The surface we are looking at is a run of helices, with aromatic side chains toward one end, small and aliphatic ones through the middle, and acidic residues scattered along it. It belongs to a tetratricopeptide repeat-domain-containing protein from Armillaria, and the binder covering it is a nanobody. Every structure here is computed, and every verdict on binding comes from a prediction, with nothing measured.

Here is the target: MENIIINEQFRMAFYFNGDWQRAEYMQYKVLETYKDKFEKNHPKILDALSYLASIYWNQGRWKEAEELQLQVLELRNKVLGEEHPDTLTAMANLTCTYQNQGRWKEAEEVGTASLGIAEQSVRRRTS

And here is the starting nanobody: QVQLQESGGGLVQAGGSLRLSCAASGNPFSFNAMGWYRQAPGKEREFVAAIIGNSITYYADSVKGRFTISRDNAKNTVYLQMNSLKPEDTAVYYCASGFGDYWGQGTQVTVSS

Modelled complex:
Amino acid sequence: MENIIINEQFRMAFYFNGDWQRAEYMQYKVLETYKDKFEKNHPKILDALSYLASIYWNQGRWKEAEELQLQVLELRNKVLGEEHPDTLTAMANLTCTYQNQGRWKEAEEVGTASLGIAEQSVRRRTS
Amino acid sequence: QVQLQESGGGLVQAGGSLRLSCAASGNPFSFNAMGWYRQAPGKEREFVAAIIGNSITYYADSVKGRFTISRDNAKNTVYLQMNSLKPEDTAVYYCASGFGDYWGQGTQVTVSS
């Protein structure tokens, strides 16, 4: 059996129970395994970094969350494109981090851009 | 696993109001962005409104000034206040998270003339 599946199950359980410290520990193990198996731009690595940023966010570690969220956003934009739902989710996550840091203008710029892109993407699929 | 559950739909006369609710559970990072979409009979699903965090909102032109999206983070619930309803607003309304990663089952809104 893959240790990665077990580690992800424990990370998820700790996360949903609010045990951020243990969730973080398990997420580092998940990330180490993915970095061994995949190149740095691989979607699984980007997903794992996004999950770690969420753990930092829940701990109030806004700067650490922001650093990971900027990295994830940049790489998802490059790999998946700006209209991809995962890229837009990264913009929304960064928006919430800016709000918790009191950076209201930056939050509004990124958040409004992501919602405008999402709305335009739906129009194109329906036309 | 993420679950979204809509409520508050129904039959209302033109000019009336309804408030839709969407209770969310399970996904800690998909709830940063929440939205409402709708699908009328024989038509494709269309964007209605979205919110990021507590205050960043975006509306389709067809609903601006009539609909208001809001959220209660303590309850993990998103609302759509629909005022001045028109027959054209008749549709199944869907709650979505993460820009369409997860969808609720939908709630019917019917606006009679």

Numbering runs sequentially along each chain, without an antibody scheme. Every mutation is in the binder, and each round is built from and compared with the best design so far, the incumbent.

We begin with N54A in CDR2, and the variant is predicted to bind neither more strongly nor more weakly. The asparagine has no steady contact, and the alanine only grazes the target's Q99, so there seems little to lose or gain. The starting design stays.

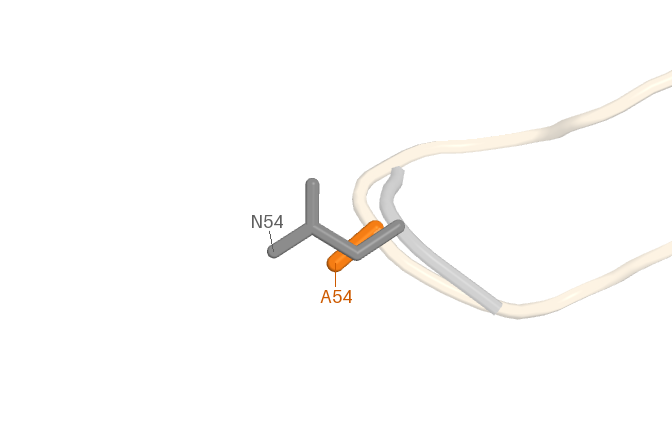
N54A, with the old side chain gray and the new one orange; target residues, blue in these close-ups, are too distant to be drawn here. Here and below, any dashes link polar atoms that lie close in one sampled model; only those that persist from model to model count as bonds in the text.

With Y58K, also in CDR2, the modelled complex seems far more tightly bound. The tyrosine lies against the target's L115, G116 and E119. Lysine keeps that footprint and adds a salt bridge to E119. Its long hydrocarbon stem can cover the leucine while its charged tip meets the glutamate, which probably explains the gain. This becomes the incumbent.

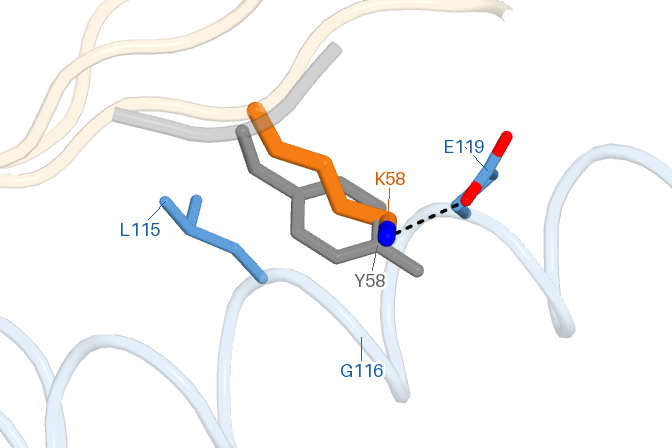
Y58K beside the target's L115, G116 and E119.

Next comes I52G, and the result is a far looser binder in the prediction. This CDR2 isoleucine sits among the target's A92, T95, G111 and L115, and with glycine there is no reliable pose. Removing the side chain presumably leaves a hole in the middle of the interface and makes the loop floppier. We keep isoleucine.

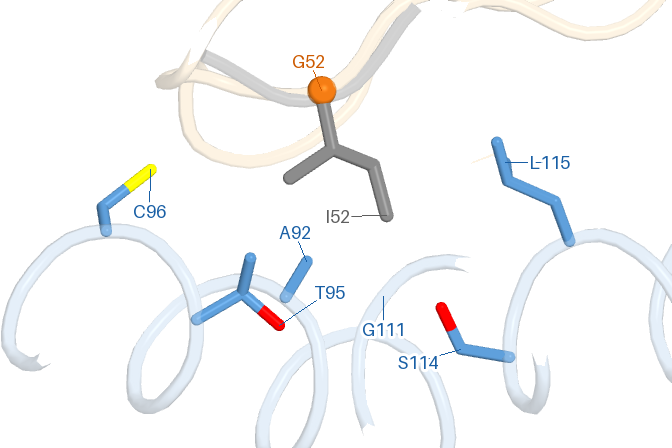
I52G laid onto the earlier design's pose, near the target's A92, T95, G111 and L115.

The G53Y form is expected to grip the target about as tightly as the incumbent. Glycine just brushes the target's C96 and Q99, whereas tyrosine rests against both and reaches W57. Meanwhile the binder's N32 loses contact with A92, so gain and loss may cancel. Glycine stays.

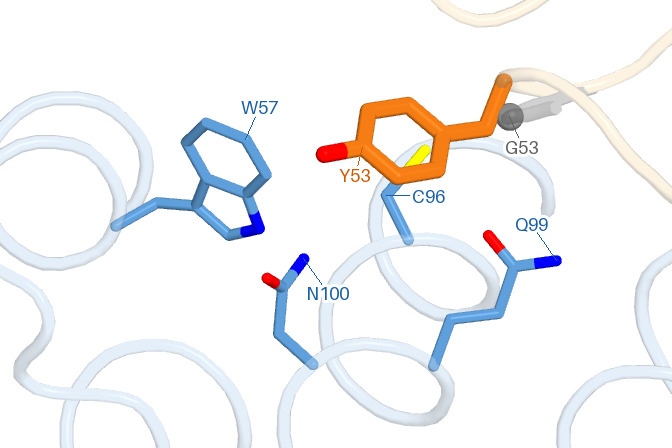
G53Y with the target's W57, C96, Q99 and N100.

Now we pair I52L with I56T in CDR2, and predicted binding is essentially unchanged. Leucine keeps the target's G111 and L115 but gives up A92 and T95. Threonine leaves A107 and G111 and only skims L115. Perhaps in compensation, the binder's N54 hydrogen-bonds to Q99 and its P28 gains Y51. Neither mutation is kept.

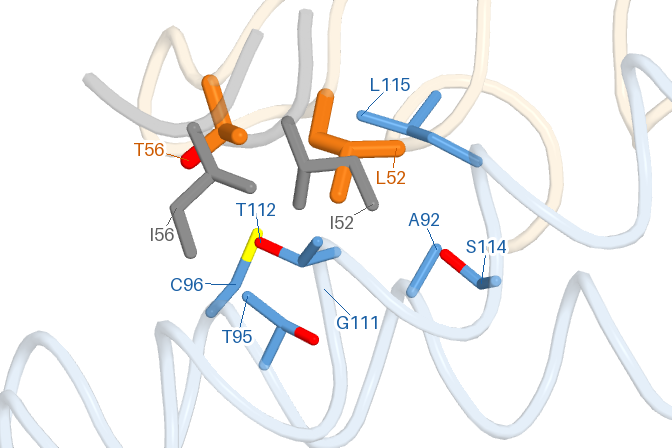
I52L and I56T near the target's A92, T95, G111 and L115.

With N27F in CDR1 and G53L in CDR2, the computed complex seems more loosely bound. Position 27 has no steady partner before or after. Leucine settles on the target's C96 and Q99, but the binder's N32 loses A92 and its I56 loses A107. Since the larger tyrosine was tolerated at 53, bulk alone is an unlikely explanation, and we cannot separate the two mutations. Both are dropped.

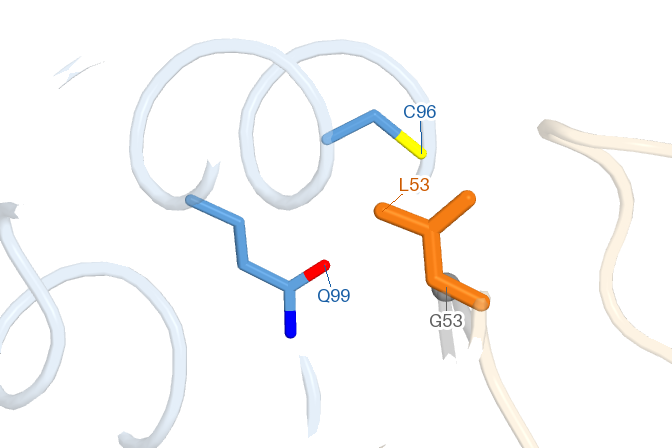
G53L against the target's C96 and Q99.

We turn to F29W with I52F, which gives a much looser predicted binder. In the incumbent, CDR1's F29 lies on the target's Y51 and S54, and I52 occupies the patch around A92 and L115. The variant has no dependable pose. Either enlarged side chain could crowd its site, and the incumbent stands.

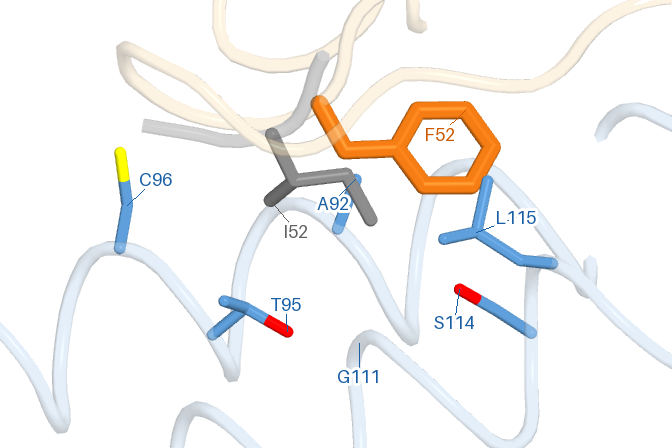
I52F among the target's A92, T95, G111 and L115.

The form carrying I56Y and T57P in CDR2 is modelled as gripping less tightly. Tyrosine keeps the target's A107, leaves G111, and spreads onto T95, Q99 and E108. Proline loses threonine's faint touch on L115, while the backbone of the binder's G98 gains a hydrogen bond to T89. These contacts do not explain the decline, though proline might strain the strand. We keep neither.

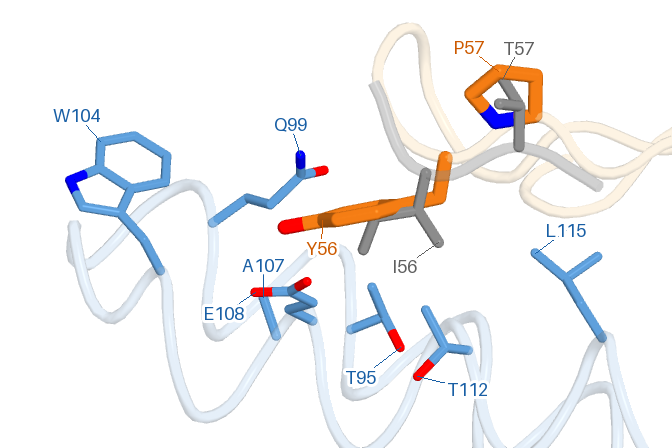
I56Y and T57P near the target's T95, Q99, A107, E108 and L115.

Combine N32P with I52E, and the variant is predicted to be far weaker. CDR1's N32 normally touches the target's A92 and C96 and hydrogen-bonds to N93, a bond proline's side chain cannot make. Glutamate would bring a charge into the largely nonpolar site that I52 fills. No trustworthy pose emerges, either change could be responsible, and both are set aside.

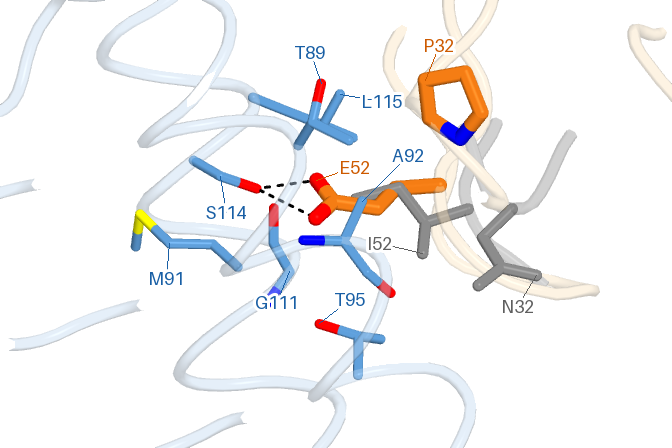
I52E and N32P near the target's T89, A92, T95 and L115.

With N27P and I52V, the modelled complex seems more tightly bound. Proline lightly touches the target's F16, where asparagine had no steady contact. Valine holds A92, T95 and L115 but releases G111. Elsewhere, the backbone of the binder's N54 gains a hydrogen bond to Q99, and its F99 leaves L115. Valine may let CDR2 seat better, or proline may stiffen CDR1; the credit belongs to the pair, and both enter the incumbent.

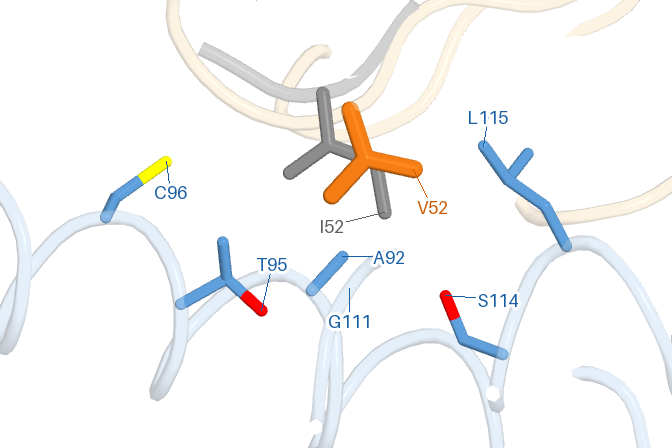
I52V with the target's A92, T95, G111 and L115.

Next is N54E, predicted to be about as tight a binder as the new incumbent. Both residues hydrogen-bond to the target's Q99 through the backbone, which is probably why the side chain matters so little. Asparagine stays.

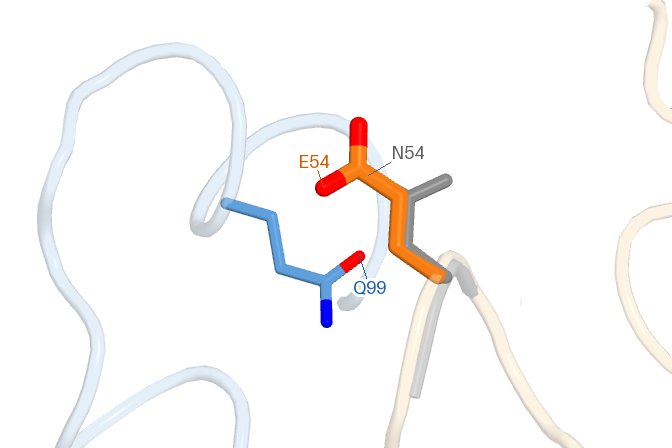
N54E beside the target's Q99.

The S30R form, altered in CDR1, is expected to grip more tightly. Serine has no steady partner, while arginine forms a salt bridge with the target's D47. Its neighbors adjust too: the binder's P28 gains Y51, and its F29 moves from S54 to D47 and S50. The long, positive side chain plausibly anchors the loop at an unused acid. We carry it forward.

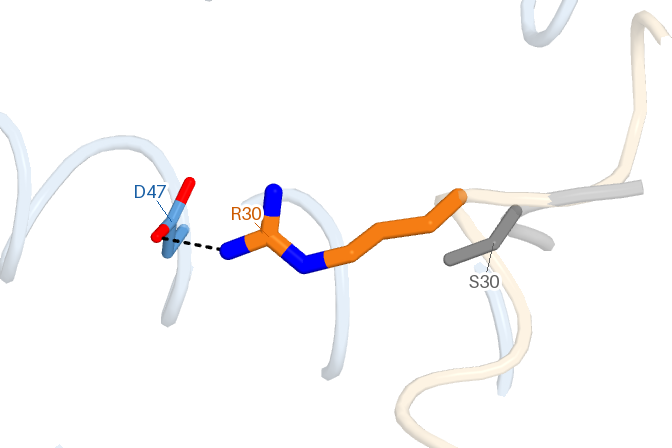
S30R with the target's D47.

From there we make R30N, and predicted binding is weaker. The salt bridge disappears, and asparagine finds no steady contact. The binder's P28 leaves the target's Y51, and its F29 trades D47 and S50 for Y15 and S54. The binder's Q1 picks up M12, apparently without making up the loss. Like serine, asparagine is short and neutral, which suggests that reach and charge matter here. Arginine remains.

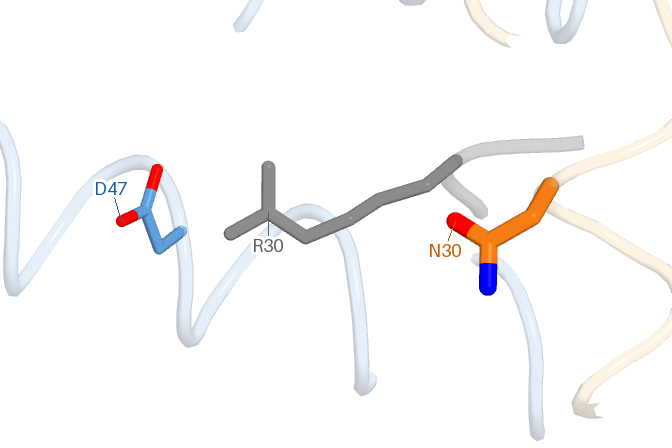
R30N near the target's D47.

With K58D, the computed complex seems far more loosely bound. Lysine covers the target's L115 and pairs with E119; aspartate loses both interactions and puts a negative charge near that glutamate. The binder's S55 also loses a hydrogen bond to Q99, and CDR1 contacts shift. Positive, neutral and negative side chains here fall in the order electrostatics would suggest. Lysine stays.

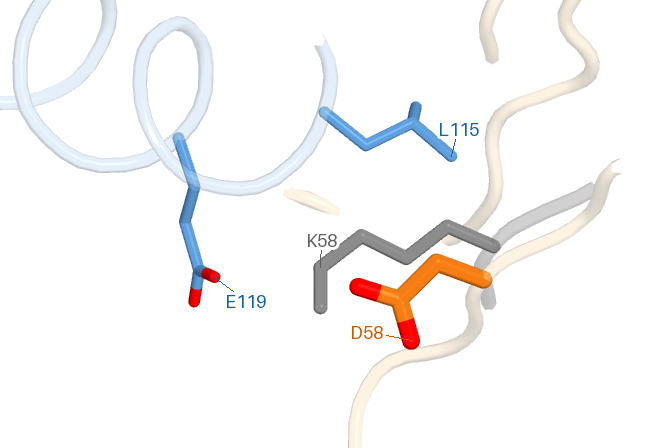
K58D near the target's L115 and E119.

Now consider P27D, which gives an equally tight binder in the prediction. In this incumbent, proline only grazes the target's Y51, and aspartate does the same. So proline looks dispensable, hinting that valine mattered more in their earlier pairing, although valine is never tested alone. Proline is retained.

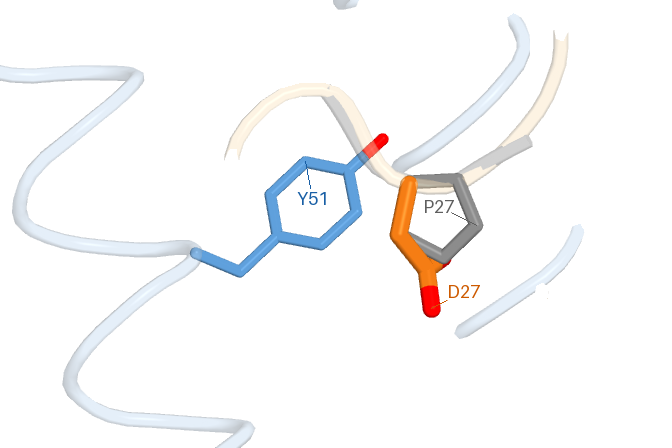
P27D beside the target's Y51.

The form with N32I and I56N is predicted to grip far less tightly. Isoleucine cannot reproduce N32's hydrogen bond to the target's N93, and asparagine puts a polar group where I56 rests on A107 and G111. The model finds no convincing pose. Threonine at 56 was tolerated in another pair, which casts some suspicion on position 32 without settling it. The incumbent holds.

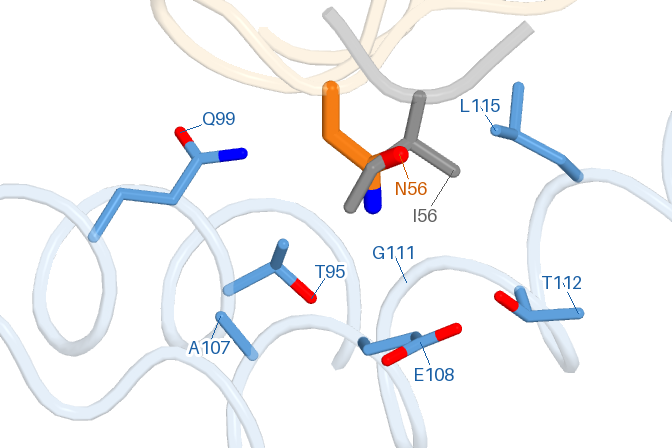
I56N near the target's T95, A107, E108 and G111.

In CDR3 we make F99D, and the variant is the weaker binder by prediction. The phenylalanine lies across the target's P85, L88, T89, A92, S114 and A118. Aspartate keeps P85, hydrogen-bonds to T89 and, through its backbone, to R125. The binder's framework residues F47 and W103 gain contacts, while its P28, F29 and S55 lose some. Polar bonds apparently cannot replace the ring's broad nonpolar cover, so phenylalanine stays.

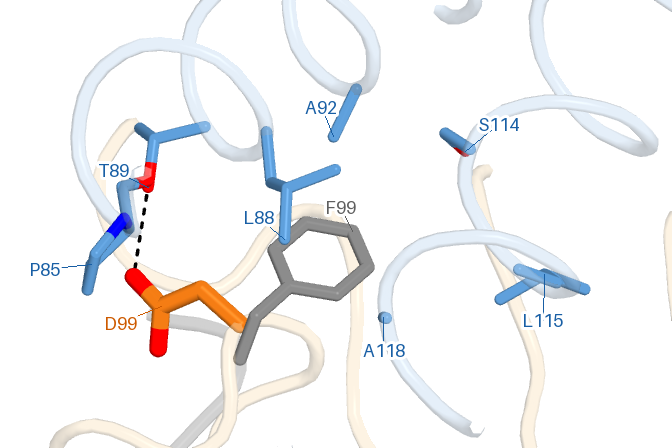
F99D among the target's P85, L88, T89, A92 and A118.

With G26N in CDR1, the modelled complex seems much more loosely bound. Glycine hardly touches the target's F16, while asparagine presses against both M12 and F16. The added contact does not account for the loss; perhaps the loop needs a backbone shape that glycine adopts more easily. We keep glycine.

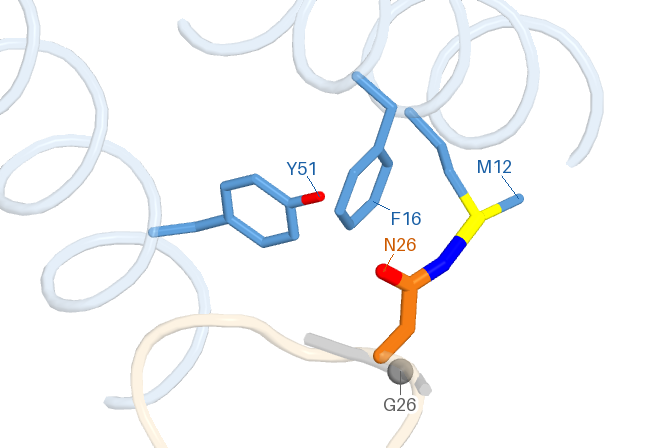
G26N with the target's M12, F16 and Y51.

The best design overall therefore carries N27P, S30R, I52V and Y58K. It has a confidently modelled interface and is predicted to bind far better than the start.

Here is its sequence: QVQLQESGGGLVQAGGSLRLSCAASGPPFRFNAMGWYRQAPGKEREFVAAIVGNSITKYADSVKGRFTISRDNAKNTVYLQMNSLKPEDTAVYYCASGFGDYWGQGTQVTVSS

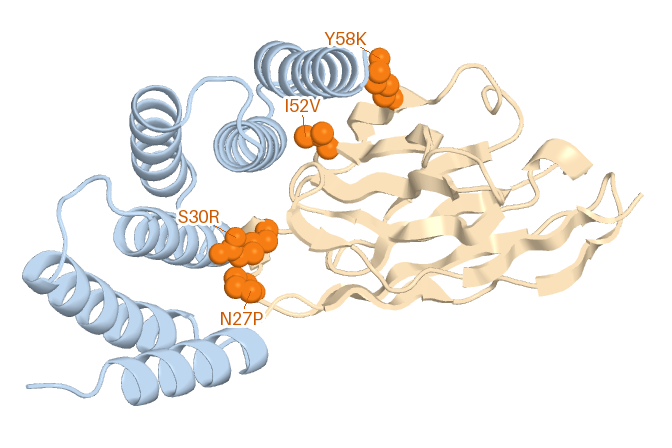
The final complex, with the target pale blue, the binder pale orange, and side chains that differ from the start as orange spheres.

So what does this target want? The predictions favor long, positive side chains facing its acids: lysine at binder position 58 for E119, and arginine at 30 for D47. Between them, they favor a medium-sized aliphatic residue at 52, valine in the best design, against the target's A92, T95 and L115, and phenylalanine at 99 over the patch around L88 and A92.

The favored design also keeps the binder's P28 and F29 on the target's Y51, N32 bonded to N93, and I56 on A107 and G111, although none of these is tested alone. Binder position 54 looks permissive, and 27 accepts aspartate as readily as proline.

The predictions argue against an acid at 58 or 99, a short neutral residue at 30, an empty site at 52, and asparagine in place of glycine at 26. Pairs that put an aromatic or acidic residue at 52, or replace N32, also fare poorly. Extra contact alone brings no reliable predicted gain; the clearest gains come from matching the target's charges while keeping its nonpolar center covered.